The binder covers a patch of helix, strand and loop on a plasmid stabilization system protein from Alphaproteobacteria. At the center of the patch, a loop presents a phenylalanine, two basic side chains and backbone available for hydrogen bonding. All structures and binding outcomes described here come from computation, not measurement.

Target sequence: MSYTVRLSTAAQQDIDTLLDYLVPNAGEAIARAYIARLHAFLRGFDTFPKRGTVRSDHRPGLRVVGFERSVSVAFVVEDDSVIILRIFNRGQDIRFEDQ

Starting minibinder, 94 residues: GPPFPVKVSKERLKAFKEALMLDEKKVMKKVAEDLRKLGFSPSEVKKGLKMVSAFREYGDLKALAALIKLEASKFGNQEDFNEYLDKFIEILKQ

Modelled complex:
Amino acid sequence: MSYTVRLSTAAQQDIDTLLDYLVPNAGEAIARAYIARLHAFLRGFDTFPKRGTVRSDHRPGLRVVGFERSVSVAFVVEDDSVIILRIFNRGQDIRFEDQ
Amino acid sequence: GPPFPVKVSKERLKAFKEALMLDEKKVMKKVAEDLRKLGFSPSEVKKGLKMVSAFREYGDLKALAALIKLEASKFGNQEDFNEYLDKFIEILKQ
Repeated sequence: MSYTVRLSTAAQQDIDTLLDYLVPNAGEAIARAYIARLHAFLRGFDTFPKRGTVRSDHRPGLRVVGFERSVSVAFVVEDDSVIILRIFNRGQDIRFEDQ
Repeated sequence: GPPFPVKVSKERLKAFKEALMLDEKKVMKKVAEDLRKLGFSPSEVKKGLKMVSAFREYGDLKALAALIKLEASKFGNQEDFNEYLDKFIEILKQ
């Protein structure tokens, strides 16, 4: 069974921020290739999306999985959808603020 | 490493071995696709494919165990990993 994958507005902004971080640090060609692989990875949540570590004690249904070695993806799996909530560079302090 | 003690039942392990021994082009393509979907880097995908080849060509059970651990590292518990394995096997044996 296939899931519909949706990116939140925050996750889309996180991808833009990640590209802005990567270009000066790795060069444009490497950064854009990395972002292309990230997009392909996100599309791949349409099958076997129950990956990563469940963090339900903080937010119901929250999961976090690593992409390659630098990025964490926060998401939820619903009946027929995967909602990508946030995308973090692991060089950043990863927080889910409630206040 | 995986965040849980990985245990694959004898029945599931047998089915996984059988799936990996199917048509080489089909197996290598599926493993590469799934490793990319799990979020492994290109170099990690290449390592995973070498593990499959070592098992297929030489019966290398250490390479098989390494592949299982590699894939399991992307799951939070045994049940979710079992679900992935069962789907992988099902698709290859179609």

On the binder's second helix, Asp34, Lys37 and Leu38 gather around target Phe48, joined by Tyr84 from the fifth helix. Binder Leu38 and Phe75 lie against target Arg51. Backbone hydrogen bonds tie binder Gly39 to target Glu68, and binder Lys74 and Gly76 to target Gly52, while binder Asp80 forms a salt bridge with target Arg63.

Every mutation is in the binder. Each mutant is made from, and compared with, the best design so far, the incumbent.

## Mutant 1: positions 41 and 76

Ser41→Arg with Gly76→Ser gives a large predicted loss. Both are loop positions: Ser41 rests against target Glu68, and Gly76 bonds to the backbone of target Gly52. The mutant cannot be placed reliably on the target. Glycine may permit a backbone turn that serine resists, though arginine's bulk could also be responsible. The starting design remains the incumbent.

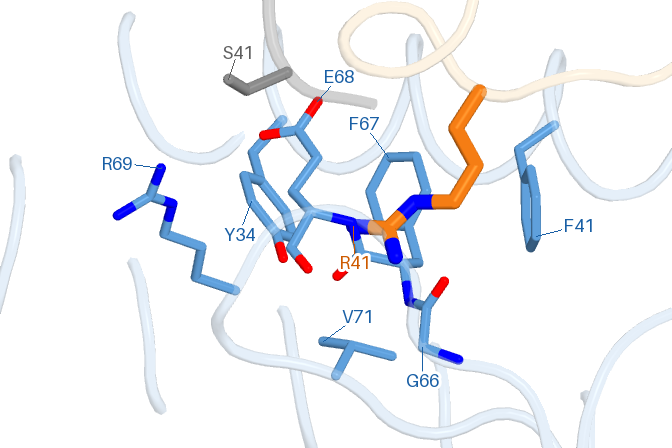
Ser41→Arg, overlaid on the earlier pose near target Phe67, Glu68 and Arg69, with the old side chain gray, the new one orange and target residues blue. Here and below, any dashes link polar atoms that lie close in one sampled model; a bond that most other predictions lack is treated as absent in the text.

## Mutant 2: positions 7 and 58

Lys7→Glu with Tyr58→Asn is predicted to be beneficial. Position 7, in a loop, and position 58, in the third helix, make no steady contact with the target before or after. Elsewhere, binder Glu44 now settles against target Arg69. The effect seems indirect, and the contacts do not show how either mutation produces it. Both are carried forward.

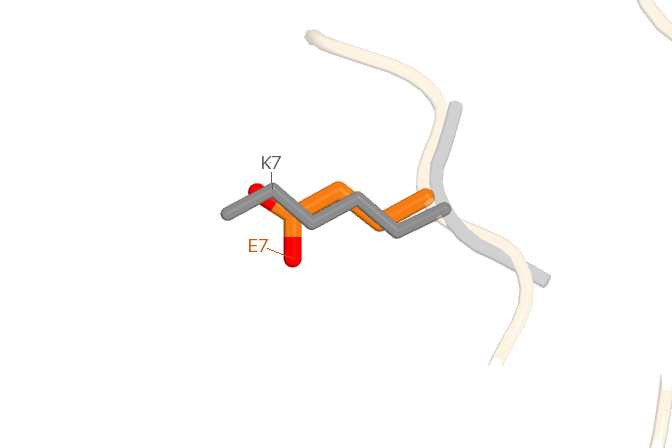
Lys7→Glu, with no target residue close enough to be drawn.

## Mutant 3: positions 38 and 80

With Leu38→Asn and Asp80→Tyr, predicted binding is sharply reduced. Leu38 packs against target Phe48 and Arg51, whereas asparagine offers just a hydrogen bond to the arginine. On the fifth helix, Tyr80 leans on target Lys50 in place of the salt bridge to target Arg63. Binder Glu44 also loses its packing against target Arg69. Giving up both nonpolar cover and a charge pair probably costs more than the new contacts return.

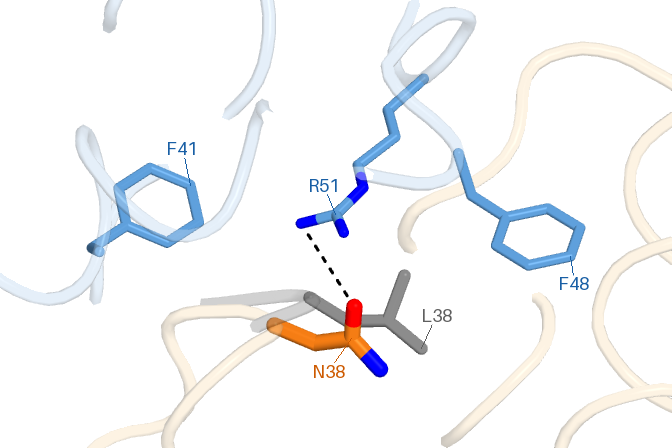
Leu38→Asn beside target Phe41, Phe48 and Arg51.

## Mutant 4: positions 34, 36 and 80

The combination of Asp34→Leu, Arg36→Ile and Asp80→His is predicted to be deleterious. Leu34 only grazes target Phe48, and position 36 stays marginal to target Phe41. His80, like tyrosine, exchanges the salt bridge for packing against target Lys50. Binder Lys37 gains a hydrogen bond to the backbone of target Gly44, and binder Ile91 reaches target Phe48, but these do not rescue the mutant. The missing charge pair is again a plausible cause.

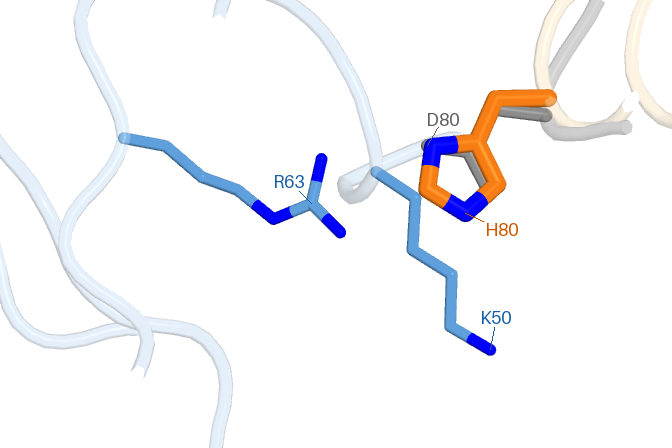
Asp80→His with target Lys50 and Arg63.

## Mutant 5: positions 42, 76 and 80

Pro42→Arg, Gly76→Ser and Asp80→Gly together bring a large predicted loss. In the incumbent, Pro42 on the third helix touches target Arg37, so an arginine here might meet repulsion. Gly80 cannot make a salt bridge, and the loop glycine is replaced once more. With no dependable model of the complex, these possibilities cannot be separated.

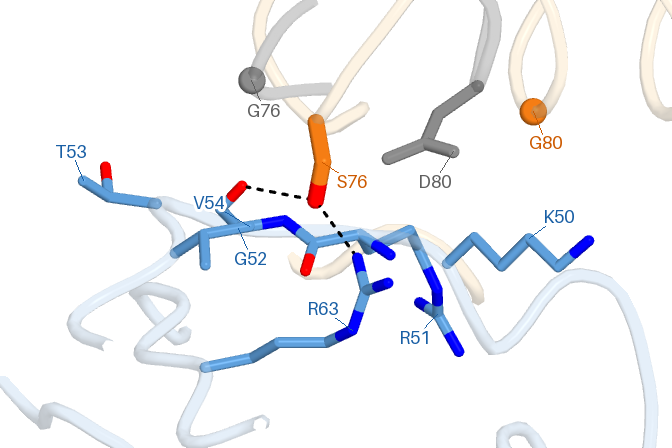
Gly76→Ser and Asp80→Gly near target Lys50, Arg51, Gly52 and Arg63.

## Mutant 6: positions 38 and 80

Leu38→Val with Asp80→Glu is predicted to be strongly deleterious. Both preserve chemical character, yet the binder's placement becomes uncertain. Valine is shorter and may not reach target Phe48 and Arg51, while glutamate may carry its charge too far to pair well with target Arg63. This suggests that geometry matters at one or both sites.

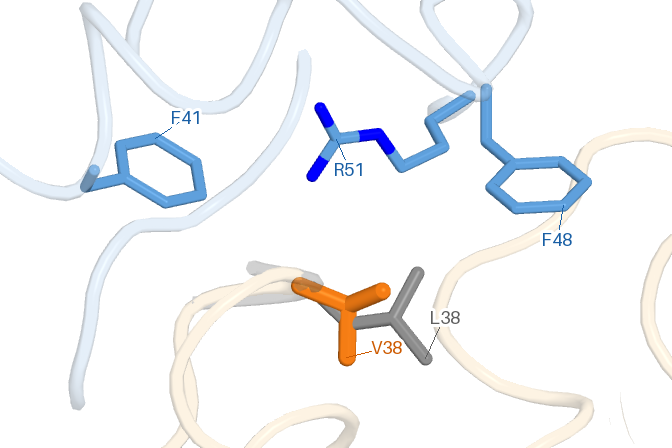
Leu38→Val near target Phe41, Phe48 and Arg51.

## Mutant 7: positions 37, 44 and 75

Lys37→Leu, Glu44→Leu and Phe75→Ile greatly reduce predicted binding. The incumbent's Lys37 forms a salt bridge with target Asp46 and a hydrogen bond with target Thr47, and Glu44, on the third helix, pairs with target Arg69. A leucine side chain can do none of this. Isoleucine also removes the ring lying against target Arg51. No convincing bound arrangement emerges, and any of the three could be responsible.

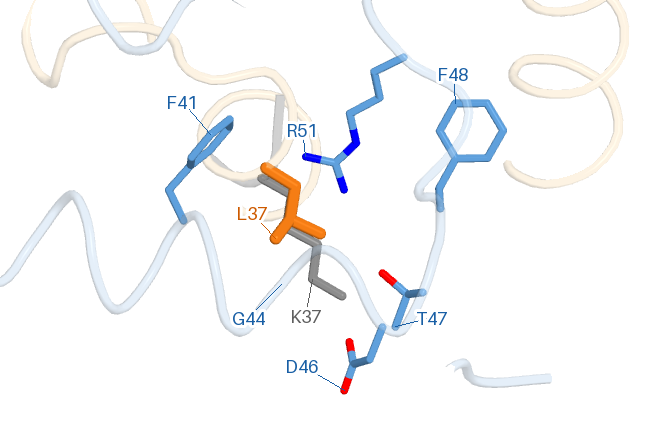
Lys37→Leu among target Gly44, Asp46, Thr47, Phe48 and Arg51.

## Mutant 8: positions 44 and 83

For Glu44→Trp with Glu83→Ile, the predicted loss is large. Tryptophan cannot keep the salt bridge to target Arg69, and Glu83, on the fifth helix, only brushes target Lys50 to begin with. The new contacts are too uncertain to read, but removing two acids near basic target residues may weaken the overall attraction.

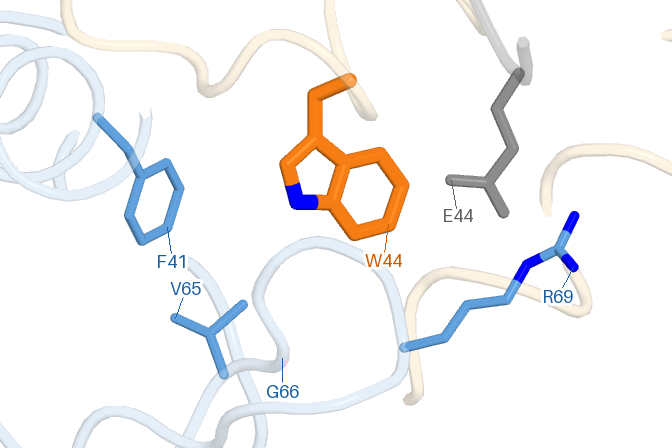
Glu44→Trp, superimposed on the earlier pose near target Phe41, Val65, Gly66 and Arg69.

## Mutant 9: positions 36 and 74

Arg36→Lys with Lys74→Glu leaves predicted binding much reduced. Arg36 is peripheral, whereas Lys74, on the fourth helix, hydrogen bonds to the backbones of target Gly52 and Gly66. The charge reversal is the likelier culprit, since a carboxylate cannot donate a hydrogen bond as lysine can, but there is no trustworthy complex in which to check this.

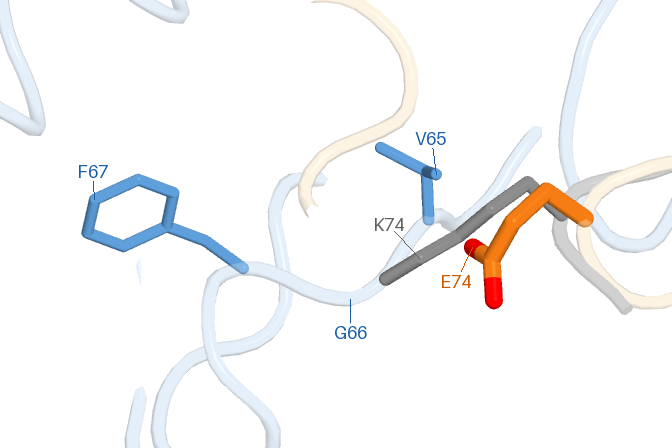
Lys74→Glu beside target Val65, Gly66 and Phe67.

## Mutant 10: positions 41 and 75

Pairing Ser41→His with Phe75→Gln is predicted to be highly deleterious. The binding mode is unresolved. Histidine may crowd the spot beside target Glu68, and glutamine lacks the broad, flat face that phenylalanine offers target Arg51.

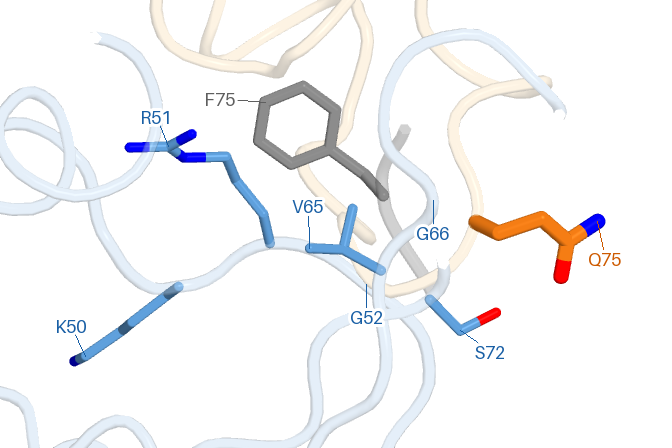
Phe75→Gln, laid onto the earlier pose near target Lys50, Arg51, Gly52 and Val65.

## Mutant 11: positions 41 and 80

Ser41→Asp and Asp80→Glu produce a large predicted loss. The binder again finds no well-defined position. Asp41 would put a negative charge beside target Glu68, and Glu80 would lengthen the side chain facing target Arg63, so repulsion and poor fit are both candidates. Mutant 2 is still the incumbent.

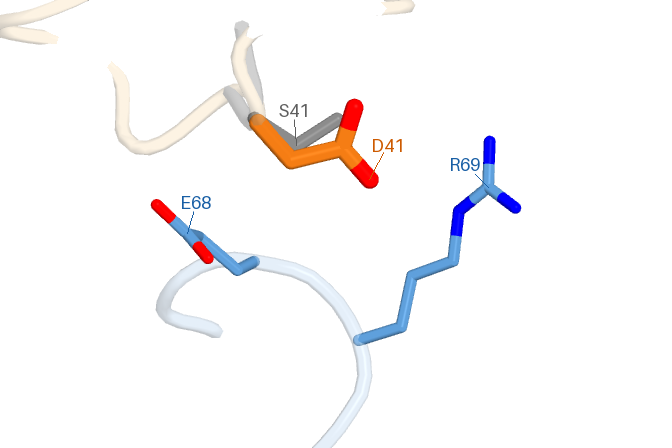
Ser41→Asp next to target Glu68 and Arg69.

## Mutant 12: positions 34 and 87

With Asp34→His and Lys87→Met, predicted binding is improved. Position 34 lets go of target Phe48, while position 87 on the fifth helix, previously without a steady contact, now packs against it. Methionine's flexible, nonpolar chain suits an aromatic ring and may explain the gain, although it is not tested alone.

Binder Lys37 adds a hydrogen bond to the backbone of target Gly44 and packing against target Thr47, while coming close to the like charge of target Arg51. Binder Glu44 loses its packing and salt bridge with target Arg69, so that pairing appears dispensable. This mutant becomes the incumbent.

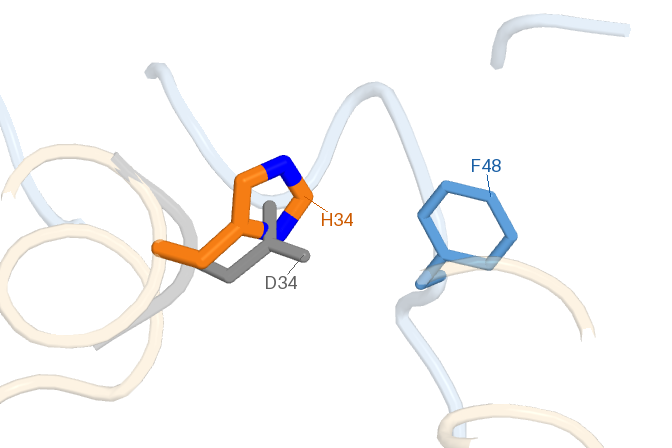
Asp34→His with target Phe48.

## Mutant 13: positions 41 and 75

Ser41→Asn with Phe75→Asn is predicted to be strongly deleterious. Asn41 still rests against target Glu68, but Asn75 gives up the packing against target Arg51 and merely skims target Lys50 and Gly52. The contacts therefore point to the missing aromatic ring as the more probable cause.

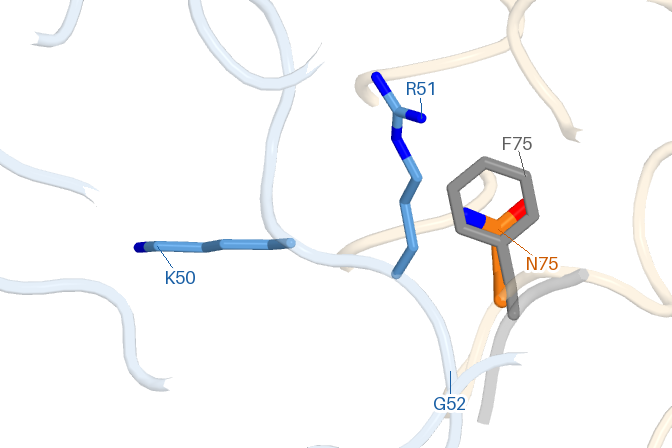
Phe75→Asn near target Lys50, Arg51 and Gly52.

## Mutant 14: positions 22, 61 and 70

Leu22→Ala, Leu61→Lys and Leu70→Met yield a predicted gain. Position 22 lies in a loop and the others in the fourth helix, and none engages the target steadily in either design. The contacts do not explain the result, which may reflect a change within the binder's own fold. All three mutations are kept.

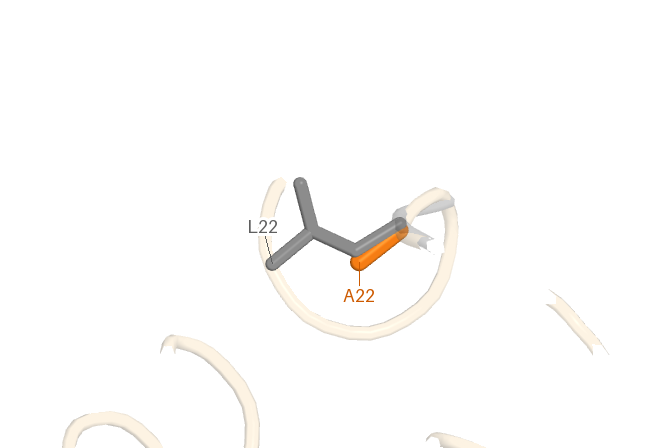
Leu22→Ala, with no target residue near enough to appear.

## Mutant 15: positions 44 and 75

Glu44→Met with Phe75→Trp markedly reduces predicted binding. Position 44 loses only a glancing contact with target Glu68. Trp75 keeps the packing against target Arg51 and extends to target Phe48 and Lys50, so touching more of the target does not guarantee a gain. The larger ring may strain the neighboring backbone hydrogen bonds, or the negative charge at 44 may matter at a distance.

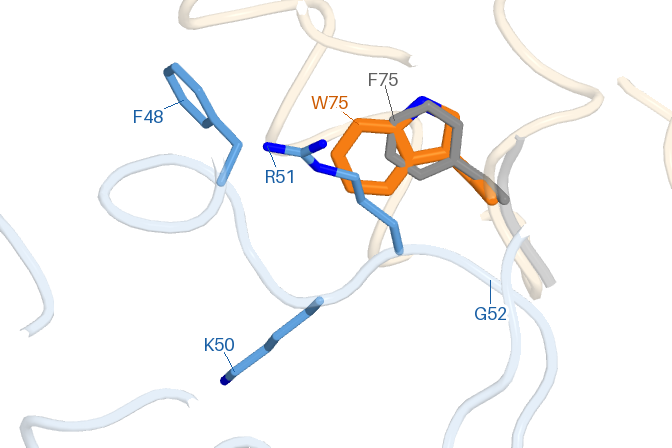
Phe75→Trp among target Phe48, Lys50, Arg51 and Gly52.

## Mutant 16: positions 83 and 87

Glu83→Leu with Met87→Leu gives a large predicted loss. Leu87 still meets target Phe48, and position 83 loses just its light touch on target Lys50, so the contacts explain little. Branched leucine may fit the ring less well than methionine, or the acid at 83, also removed in mutant 8, may help attract this basic loop.

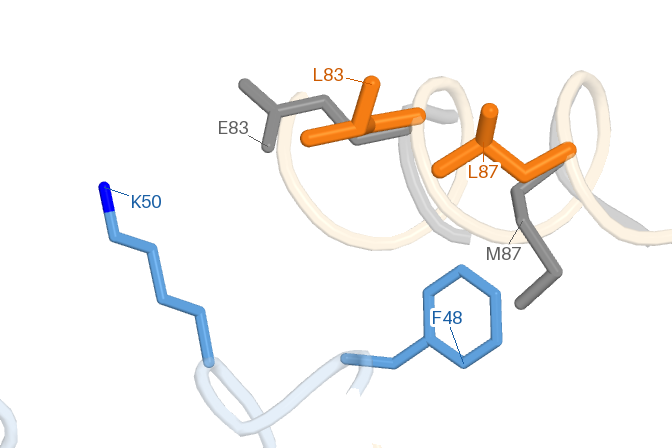
Met87→Leu and Glu83→Leu with target Phe48 and Lys50.

## The resulting design

The best design overall is mutant 14, whose predicted binding is greatly improved over the start and whose interface is modelled with confidence. It carries Lys7→Glu, Leu22→Ala, Asp34→His, Tyr58→Asn, Leu61→Lys, Leu70→Met and Lys87→Met.

Final sequence: GPPFPVEVSKERLKAFKEALMADEKKVMKKVAEHLRKLGFSPSEVKKGLKMVSAFRENGDKKALAALIKMEASKFGNQEDFNEYLDMFIEILKQ

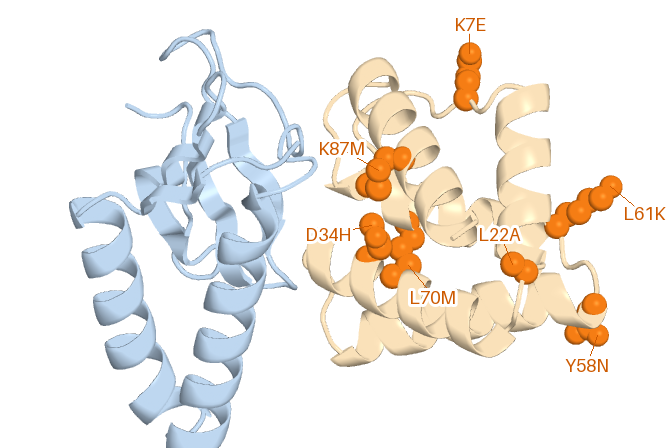
The whole final complex, with the target pale blue, the binder pale orange and side chains that differ from the start as orange spheres.

## What this target wants

The predictions favor closely fitted nonpolar side chains around the target's central loop: binder Leu38 and Phe75 against target Arg51, and binder Met87 against target Phe48. They also favor two charged anchors, binder Lys37 for target Gly44, Asp46 and Thr47, and the short acid of binder Asp80 for target Arg63. The favored designs keep the backbone hydrogen bonds from binder Gly39 to target Glu68 and from binder Lys74 and Gly76 to target Gly52, along with the binder's compact Ser41 and Pro42.

The predictions disfavor a shorter or polar residue at binder position 38, a larger one at 41 or 76, charge reversal at 74, and every replacement tried for Phe75 or Asp80. Hydrophobic replacements for binder Glu44 and Glu83 also accompany predicted losses. Because the mutations always come in combinations, each of these preferences is an inference. The predicted gains come from leaving the central contacts in place while varying the rim around target Phe48 and positions away from the interface.